Student: The target is a DUF4286 domain-containing protein from Bacteroidota: MILYNVTVSLDENIEADWLQWMKEDHIPKVMDTGMFVDRKIFKLLSHEQEGAITYAIQYFADSINHIHEYQEKYAEALQAQHTEKFKDKFVAFRTMLEHVD

The starting binder is an antibody Fv: VH: QVQLVQSGAEVKKPGASVKVSCKGSGYSLKKVPIHWVRQAPGQRLEWIGEILAGVGLEKYNQKFKGRVTLTVDISASTAYMELSSLRSEDTAVYYCARIDPSRDIIALLIWGQGTLVTVSS VL: DVVMTQSPLSLPVTPGEPASISCRSSQSVLSSYGYTYLNWYLQKPGQSPQLLIYGVSDRASGVPDRFSGSGSGTDFTLKISRVEAEDVGVYYCMQDLKVPYTFGQGTKVEIK

Co-folded model of the target and the binder:
């Protein structure tokens, strides 16, 4: 099991619109690539920065090859949709984690 | 068991259109890319395009740009390939194909039986 | 387009003997993530293509271990250690990294 983790820091004034769009449109589209078997979304509570709110969107894949296929063939188009909608109001970074227990 | 079952053979005249169907079972067509590949008599396999209905993402071989349309009817679990302005060189067997998302294999694994389209004047 | 070139195009073989098919791509098919998008298919007479090898060397489920793939860069090889009668058909290499995805010309393997 491999975790593709997307950490997104938002301007706090877009949180409600962003979360609704993520849950109703964007996350379902990422899942509909067929590369992931599950997803979870978490709000970061341990860091309070003025004007910024952070979420972790976790996508679970059966193999690293599924994540690489996603990144090679689908990620750019889906990331462009996110950027087009919320331009200049977020930053994101991505990590891959292997389940070890 | 995952299967792709295609519509029957078709005979068309030049300038007409054809719409080939590909019905899936076992998995939702929404959550898996569906590819289309053709093979003219005695020729190599030729990739036409890919559709990922849940994302609204389509990729086409530029050779067919403007003449091919890929769609999916999710409720009917059926993918379609429509090819317009048919020419005699479009005579081929047309296949749909996909990966099996429950496996580690990311190459095309599951193929329909093929649909012969004959374009003759 | 990435051009896939196979050699030989026709390969008559004696049952029980080895066979080797070469495939060359006109461009690298190695992704930035280190996966090589090179597959081998067998099309038996009157049938749809079936996947034999993916990622250069990995056998698809149910494919006998007499089939092996190797290669790197732009040069790839499919080997059959002992050809059996059921192995007749046309073998295709295929790249699925760069759109349009492309196949080789095919190598017709037949029993002589």

Where do they meet?

Tutor: Mostly on target helices, around Lys29 to Thr33 and Asn65 to Ala77. The heavy chain (HC) covers Asp32, Thr33, His66 and Tyr74, while the light chain (LC) meets His68, Glu69, Glu72 and Lys73. All structures and binding effects here are computed, not measured. Binder residues carry HC or LC, unlabelled ones are the target's, and numbering is sequential along each chain.

Student: The first trial is LC Ser31Asp/Tyr33Trp. The serine grazes Glu72, and the tyrosine rests on His68 and Gln71. Would this compromise the binder's hold?

Tutor: Yes, severely, by prediction. No reliable bound arrangement emerges. Repulsion from Glu72 or crowding by the larger ring could be responsible.

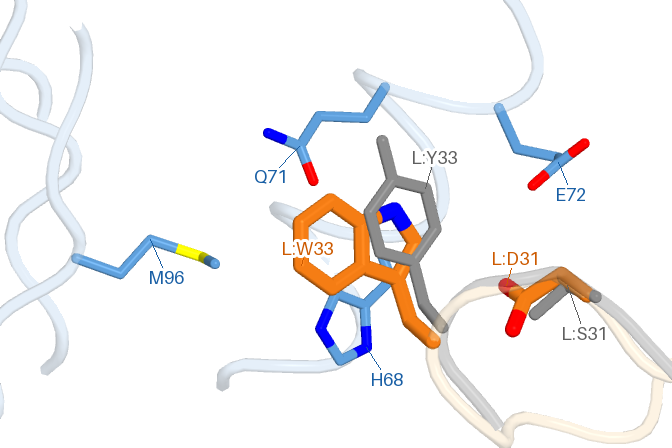
LC Ser31Asp/Tyr33Trp near His68, Gln71 and Glu72, with old side chains gray, new ones orange and target residues blue. In every panel, a dashed line is a polar contact in that particular model; only those that persist from model to model count as bonds in the text.

Student: HC Arg103 makes a backbone hydrogen bond to His66, and HC Asp104 hydrogen-bonds to Ser63. Which way does HC Arg103Thr/Asp104Ser shift affinity?

Tutor: Upward, in the model, so this becomes the working design. Threonine keeps the backbone bond, suggesting that arginine's long side chain is dispensable, while serine only brushes the target. These contacts don't explain the gain.

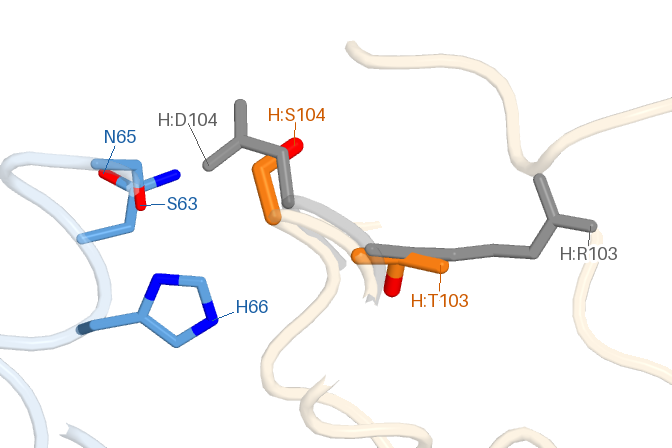
HC Arg103Thr/Asp104Ser beside Ser63, Asn65 and His66.

Student: HC Ile106 lies against Asn65 and Glu69, and LC Tyr33 against His68 and Gln71. Is HC Ile106His/LC Tyr33Ser stronger, weaker or unchanged?

Tutor: Predicted to be much weaker, with no dependable placement on the target. Disturbing two packing residues together may remove too much support.

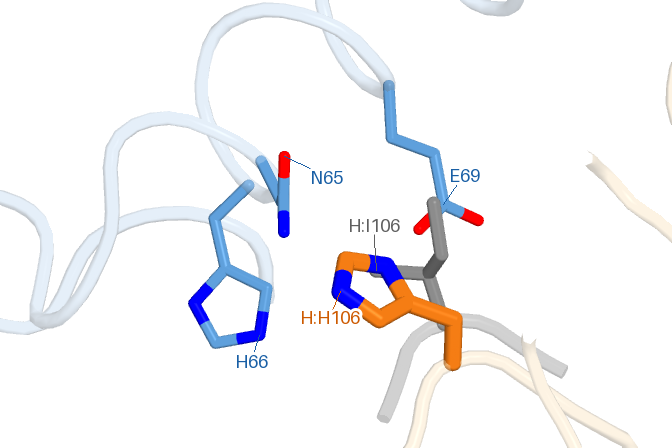
HC Ile106His beside Asn65, His66 and Glu69.

Student: Is complex formation favoured by HC Leu52Arg/Thr103Met? The leucine sits against Thr33 and Tyr74, and the threonine has the backbone bond to His66.

Tutor: Strongly disfavoured, as computed, and no convincing complex forms. Perhaps a long, charged arginine fits poorly in leucine's place, though methionine may contribute.

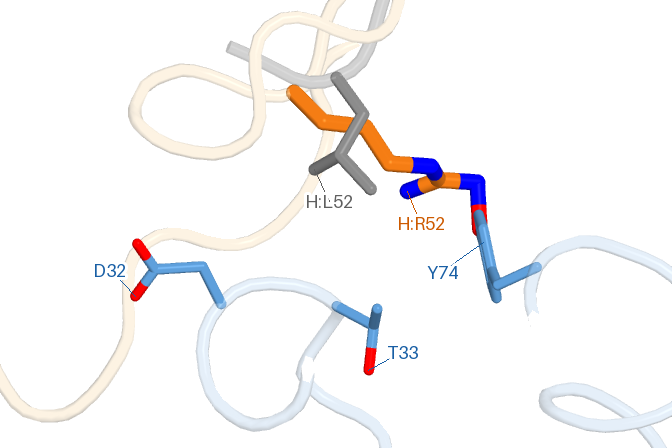
HC Leu52Arg beside Asp32, Thr33 and Tyr74.

Student: HC Leu52His/Ser104Asp replaces that same leucine and the serine skimming Ser63, Asn65 and His66. Would the hold suffer?

Tutor: Unlikely; it is predicted to tighten, and both replacements enter the working design. Histidine keeps leucine's packing partners and adds hydrogen bonds to the backbone of Asp32 and Thr33. The restored aspartate makes a backbone bond to Asn65. A compact ring that both packs and bonds plausibly suits this spot, although its share of the gain isn't isolated.

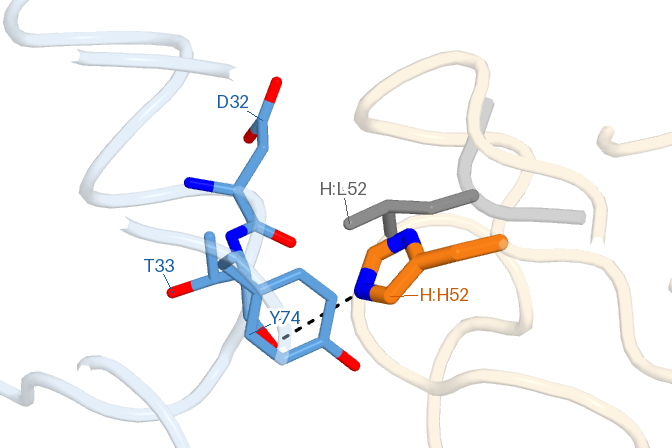
HC Leu52His beside Asp32, Thr33 and Tyr74.

Student: Where does affinity go with HC Thr103Ser/Asp104Thr, at the residues making backbone bonds to His66 and Asn65?

Tutor: Predicted affinity drops steeply. Serine retains the His66 bond, but threonine loses the one to Asn65, and LC Tyr37 comes off Lys73. A shift in this HC loop may unsettle the neighbouring chain.

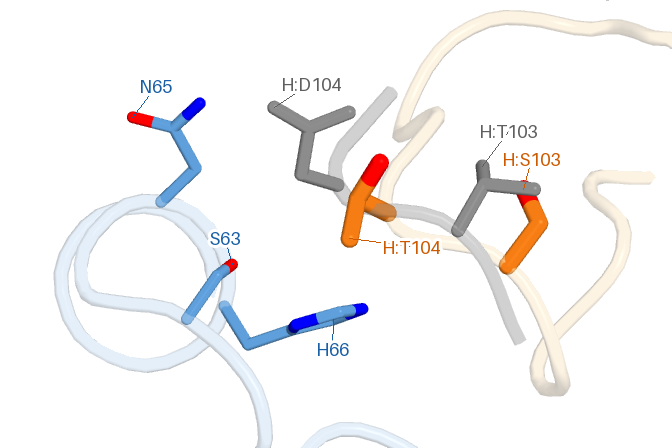
HC Thr103Ser/Asp104Thr beside Ser63, Asn65 and His66.

Student: HC His52 bonds to the backbone of Asp32 and Thr33, and HC Pro101 has a backbone bond to His66. How would you class HC His52Met/Pro101Gln?

Tutor: As a far weaker binder in the model. Methionine still fits against Thr33 and Tyr74 but lacks histidine's hydrogen bonds. Glutamine keeps the His66 bond and reaches Gly34. The missing bonds are a plausible cause, as is losing proline's rigidity.

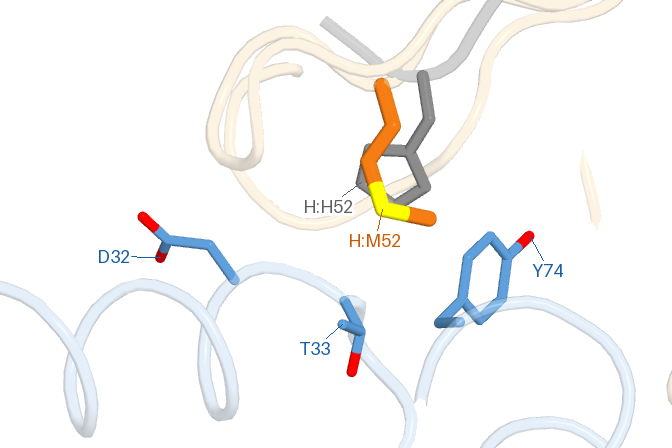
HC His52Met beside Asp32, Thr33 and Tyr74.

Student: LC Tyr35 leans on Asn65 and His68, while LC Tyr101 just reaches Lys73. Does LC Tyr35Ser/Tyr101Trp favour or disfavour the complex?

Tutor: The prediction heavily disfavours it. Serine hydrogen-bonds to His68 but gives up the ring's packing, tryptophan adds little contact, and LC Tyr37 again leaves Lys73. The lost packing probably outweighs the new bond.

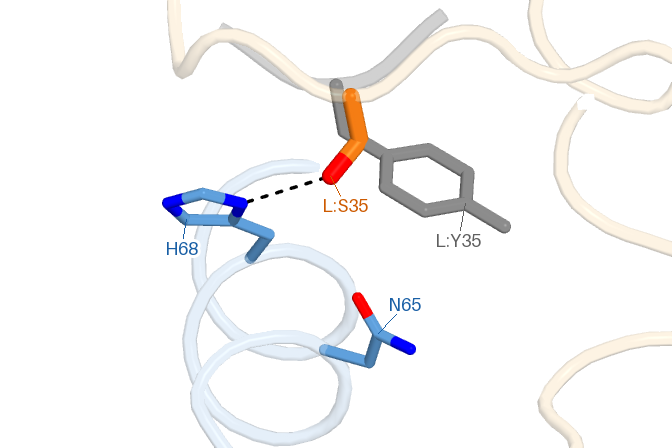
LC Tyr35Ser beside Asn65 and His68.

Student: HC Pro33 grazes Tyr74, and HC Val55 rests on Thr33 and Tyr74. Would HC Pro33Ala/Val55Ile loosen the hold?

Tutor: Probably not; the modelled hold tightens, making this the working design. Alanine still only grazes Tyr74, whereas isoleucine extends the packing to Lys29 and Asp32. Elsewhere, HC Lys59 bonds to the backbone of Lys73 and HC Pro101 meets Met35. Isoleucine's extra carbon may fill space along the helix, though alanine could also help the loops settle.

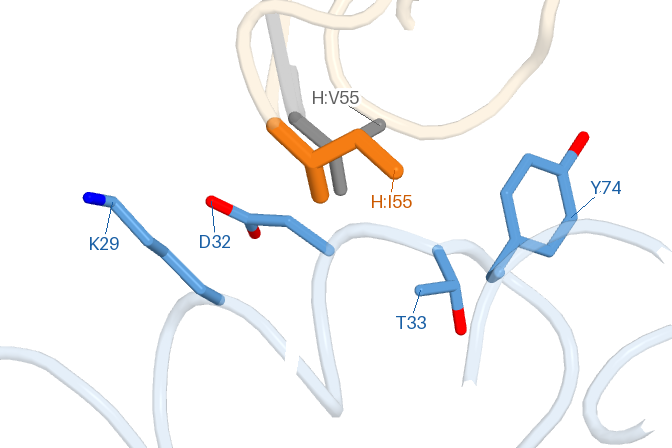
HC Val55Ile beside Lys29, Asp32, Thr33 and Tyr74.

Student: LC Tyr35Asn/Asp96Arg changes the ring on Asn65 and His68, and an aspartate with a backbone bond to Lys73. Does affinity rise or fall?

Tutor: Neither, to any clear degree in the prediction, so the working design stays. Asparagine both touches and hydrogen-bonds to His68. Arginine keeps the backbone bond and forms a salt bridge with Glu69, but brings positive charge near Lys73. Gains and costs may cancel.

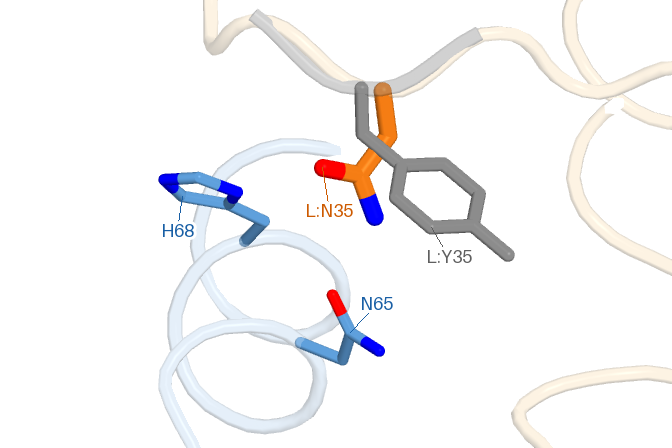
LC Tyr35Asn beside Asn65 and His68.

Student: HC Gly54 hardly contacts Asp32, and LC Leu97 lies against Glu72. Is HC Gly54Leu/LC Leu97Thr a stronger binder, a weaker one or no different?

Tutor: Weaker, as computed. Threonine hydrogen-bonds to Glu72, and the new leucine presses on Asp32, but HC Lys30 loses its packing and salt bridge there. The added side chain may displace a more useful partner.

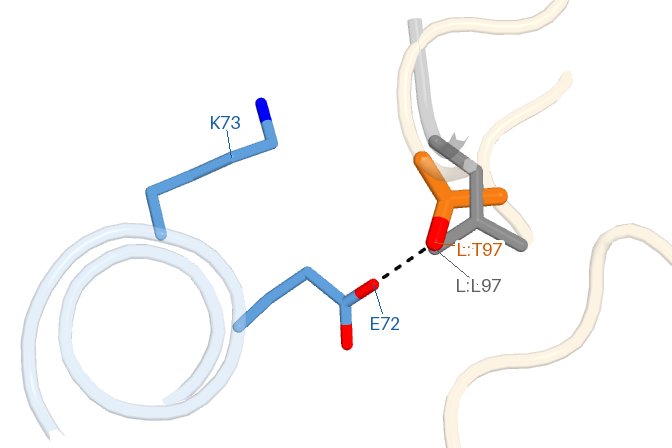
LC Leu97Thr beside Glu72 and Lys73.

Student: Is binding favoured by HC Gly54Tyr/LC Tyr35Arg, replacing the glycine near Asp32 and the tyrosine on Asn65 and His68?

Tutor: It is predicted to be greatly disfavoured. Arginine keeps His68 and pairs with Glu69 but leaves Asn65. The new tyrosine takes over packing against Asp32 from HC Lys30, and LC Tyr37 slips off Lys73. The new contacts seem poor substitutes for the old.

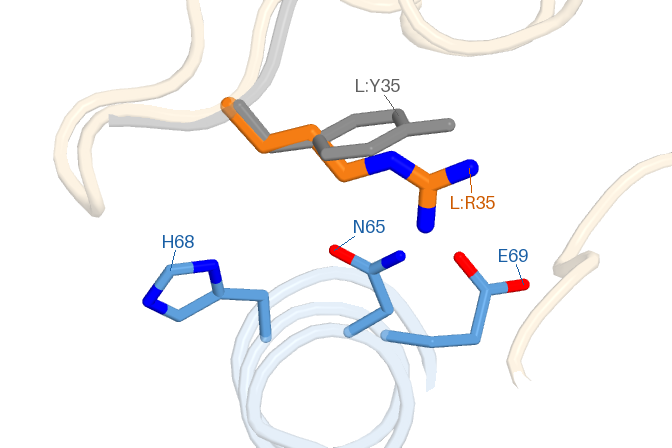
LC Tyr35Arg beside Asn65, His68 and Glu69.

Student: LC Tyr33 now has a backbone bond to His68 and rests on Gln71, while LC Leu97 touches Glu72. Would LC Tyr33Thr/Leu97Asp compromise the hold?

Tutor: Unlikely; the expected hold is about the same, and the working design is kept. Threonine bonds to His68 and still meets Gln71, so the ring appears dispensable. Aspartate puts like charge near Glu72, perhaps offset by LC Ser31 settling against that residue.

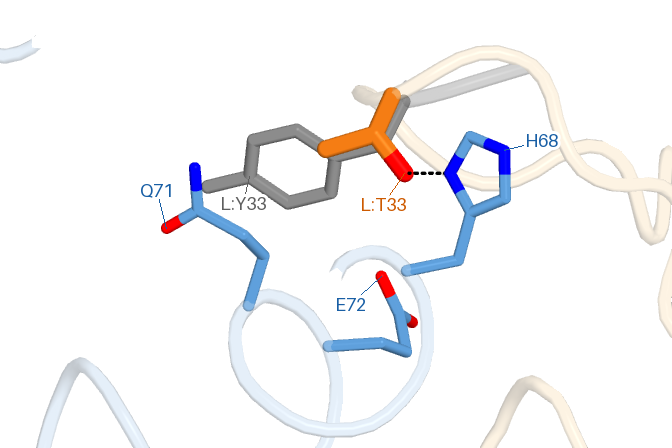
LC Tyr33Thr beside His68, Gln71 and Glu72.

Student: Which way does LC Tyr35Met/Tyr101Asp move affinity? The first tyrosine covers Asn65 and His68, and the second skims Lys73.

Tutor: Downward, by prediction. Methionine keeps both partners, but aspartate makes no lasting contact and LC Tyr37 loses Lys73. LC Tyr101 may support its neighbours despite touching little itself, though this pair cannot establish that.

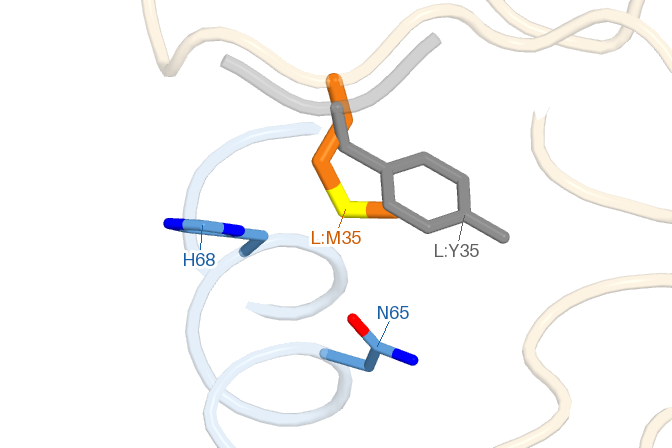
LC Tyr35Met beside Asn65 and His68.

Student: LC Tyr37 hydrogen-bonds to Glu69 and lies across Glu72 and Lys73, and HC Gly54 sits near Asp32. Is HC Gly54Tyr/LC Tyr37Asn stronger, weaker or unchanged?

Tutor: Much weaker in the model. Asparagine offers only a hydrogen bond to Glu72, while the new tyrosine again displaces HC Lys30's packing on Asp32. Both patches probably suffer.

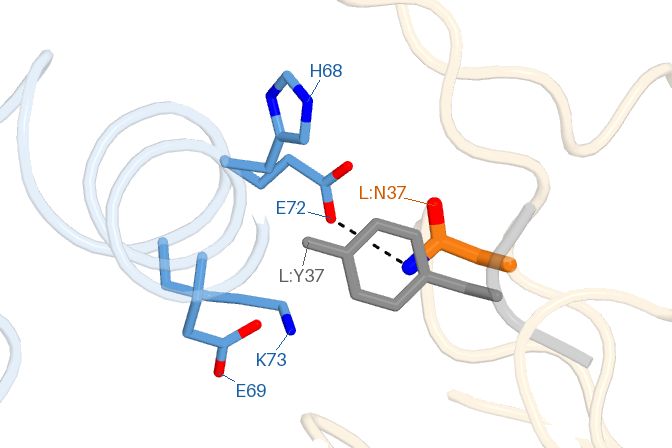
LC Tyr37Asn beside His68, Glu69, Glu72 and Lys73.

Student: Which variant ranks highest overall?

Tutor: The one carrying HC Pro33Ala/Leu52His/Val55Ile/Arg103Thr, with HC Asp104 restored and the LC unchanged. It has a confidently modelled interface and is predicted to bind far better than the start: VH: QVQLVQSGAEVKKPGASVKVSCKGSGYSLKKVAIHWVRQAPGQRLEWIGEIHAGIGLEKYNQKFKGRVTLTVDISASTAYMELSSLRSEDTAVYYCARIDPSTDIIALLIWGQGTLVTVSS VL: DVVMTQSPLSLPVTPGEPASISCRSSQSVLSSYGYTYLNWYLQKPGQSPQLLIYGVSDRASGVPDRFSGSGSGTDFTLKISRVEAEDVGVYYCMQDLKVPYTFGQGTKVEIK

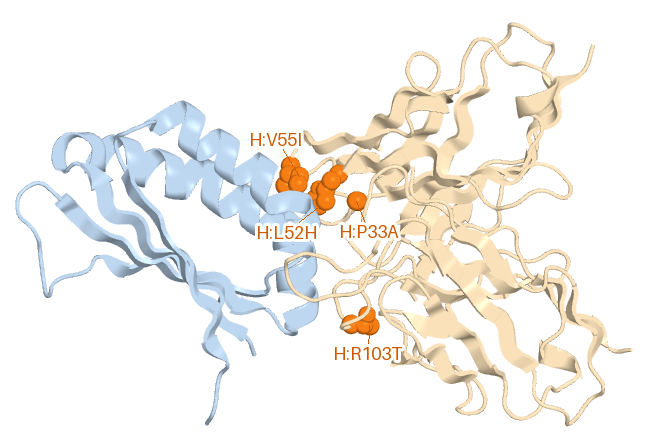
The whole complex, with the target pale blue, the binder pale orange and side chains that differ from the start as orange spheres.

Student: So what does this target want from a binder?

Tutor: Around Asp32, Thr33 and Tyr74, the predictions favour a compact hydrogen-bonding ring at HC 52, a branched hydrophobe such as isoleucine at HC 55, and HC Lys30's positive charge. At Asn65 and His66, they favour backbone bonds from HC Pro101, HC Thr103 and HC Asp104, with HC Ile106 packed alongside. They also favour keeping LC Tyr35 against His68 and LC Tyr37 across Glu69, Glu72 and Lys73, while LC 33 and LC 97 tolerate some change.

Because replacements come in pairs, the warnings are inferences: avoid bulk at HC 54, long flexible side chains at HC 52, and changes that pull LC Tyr37 off Lys73.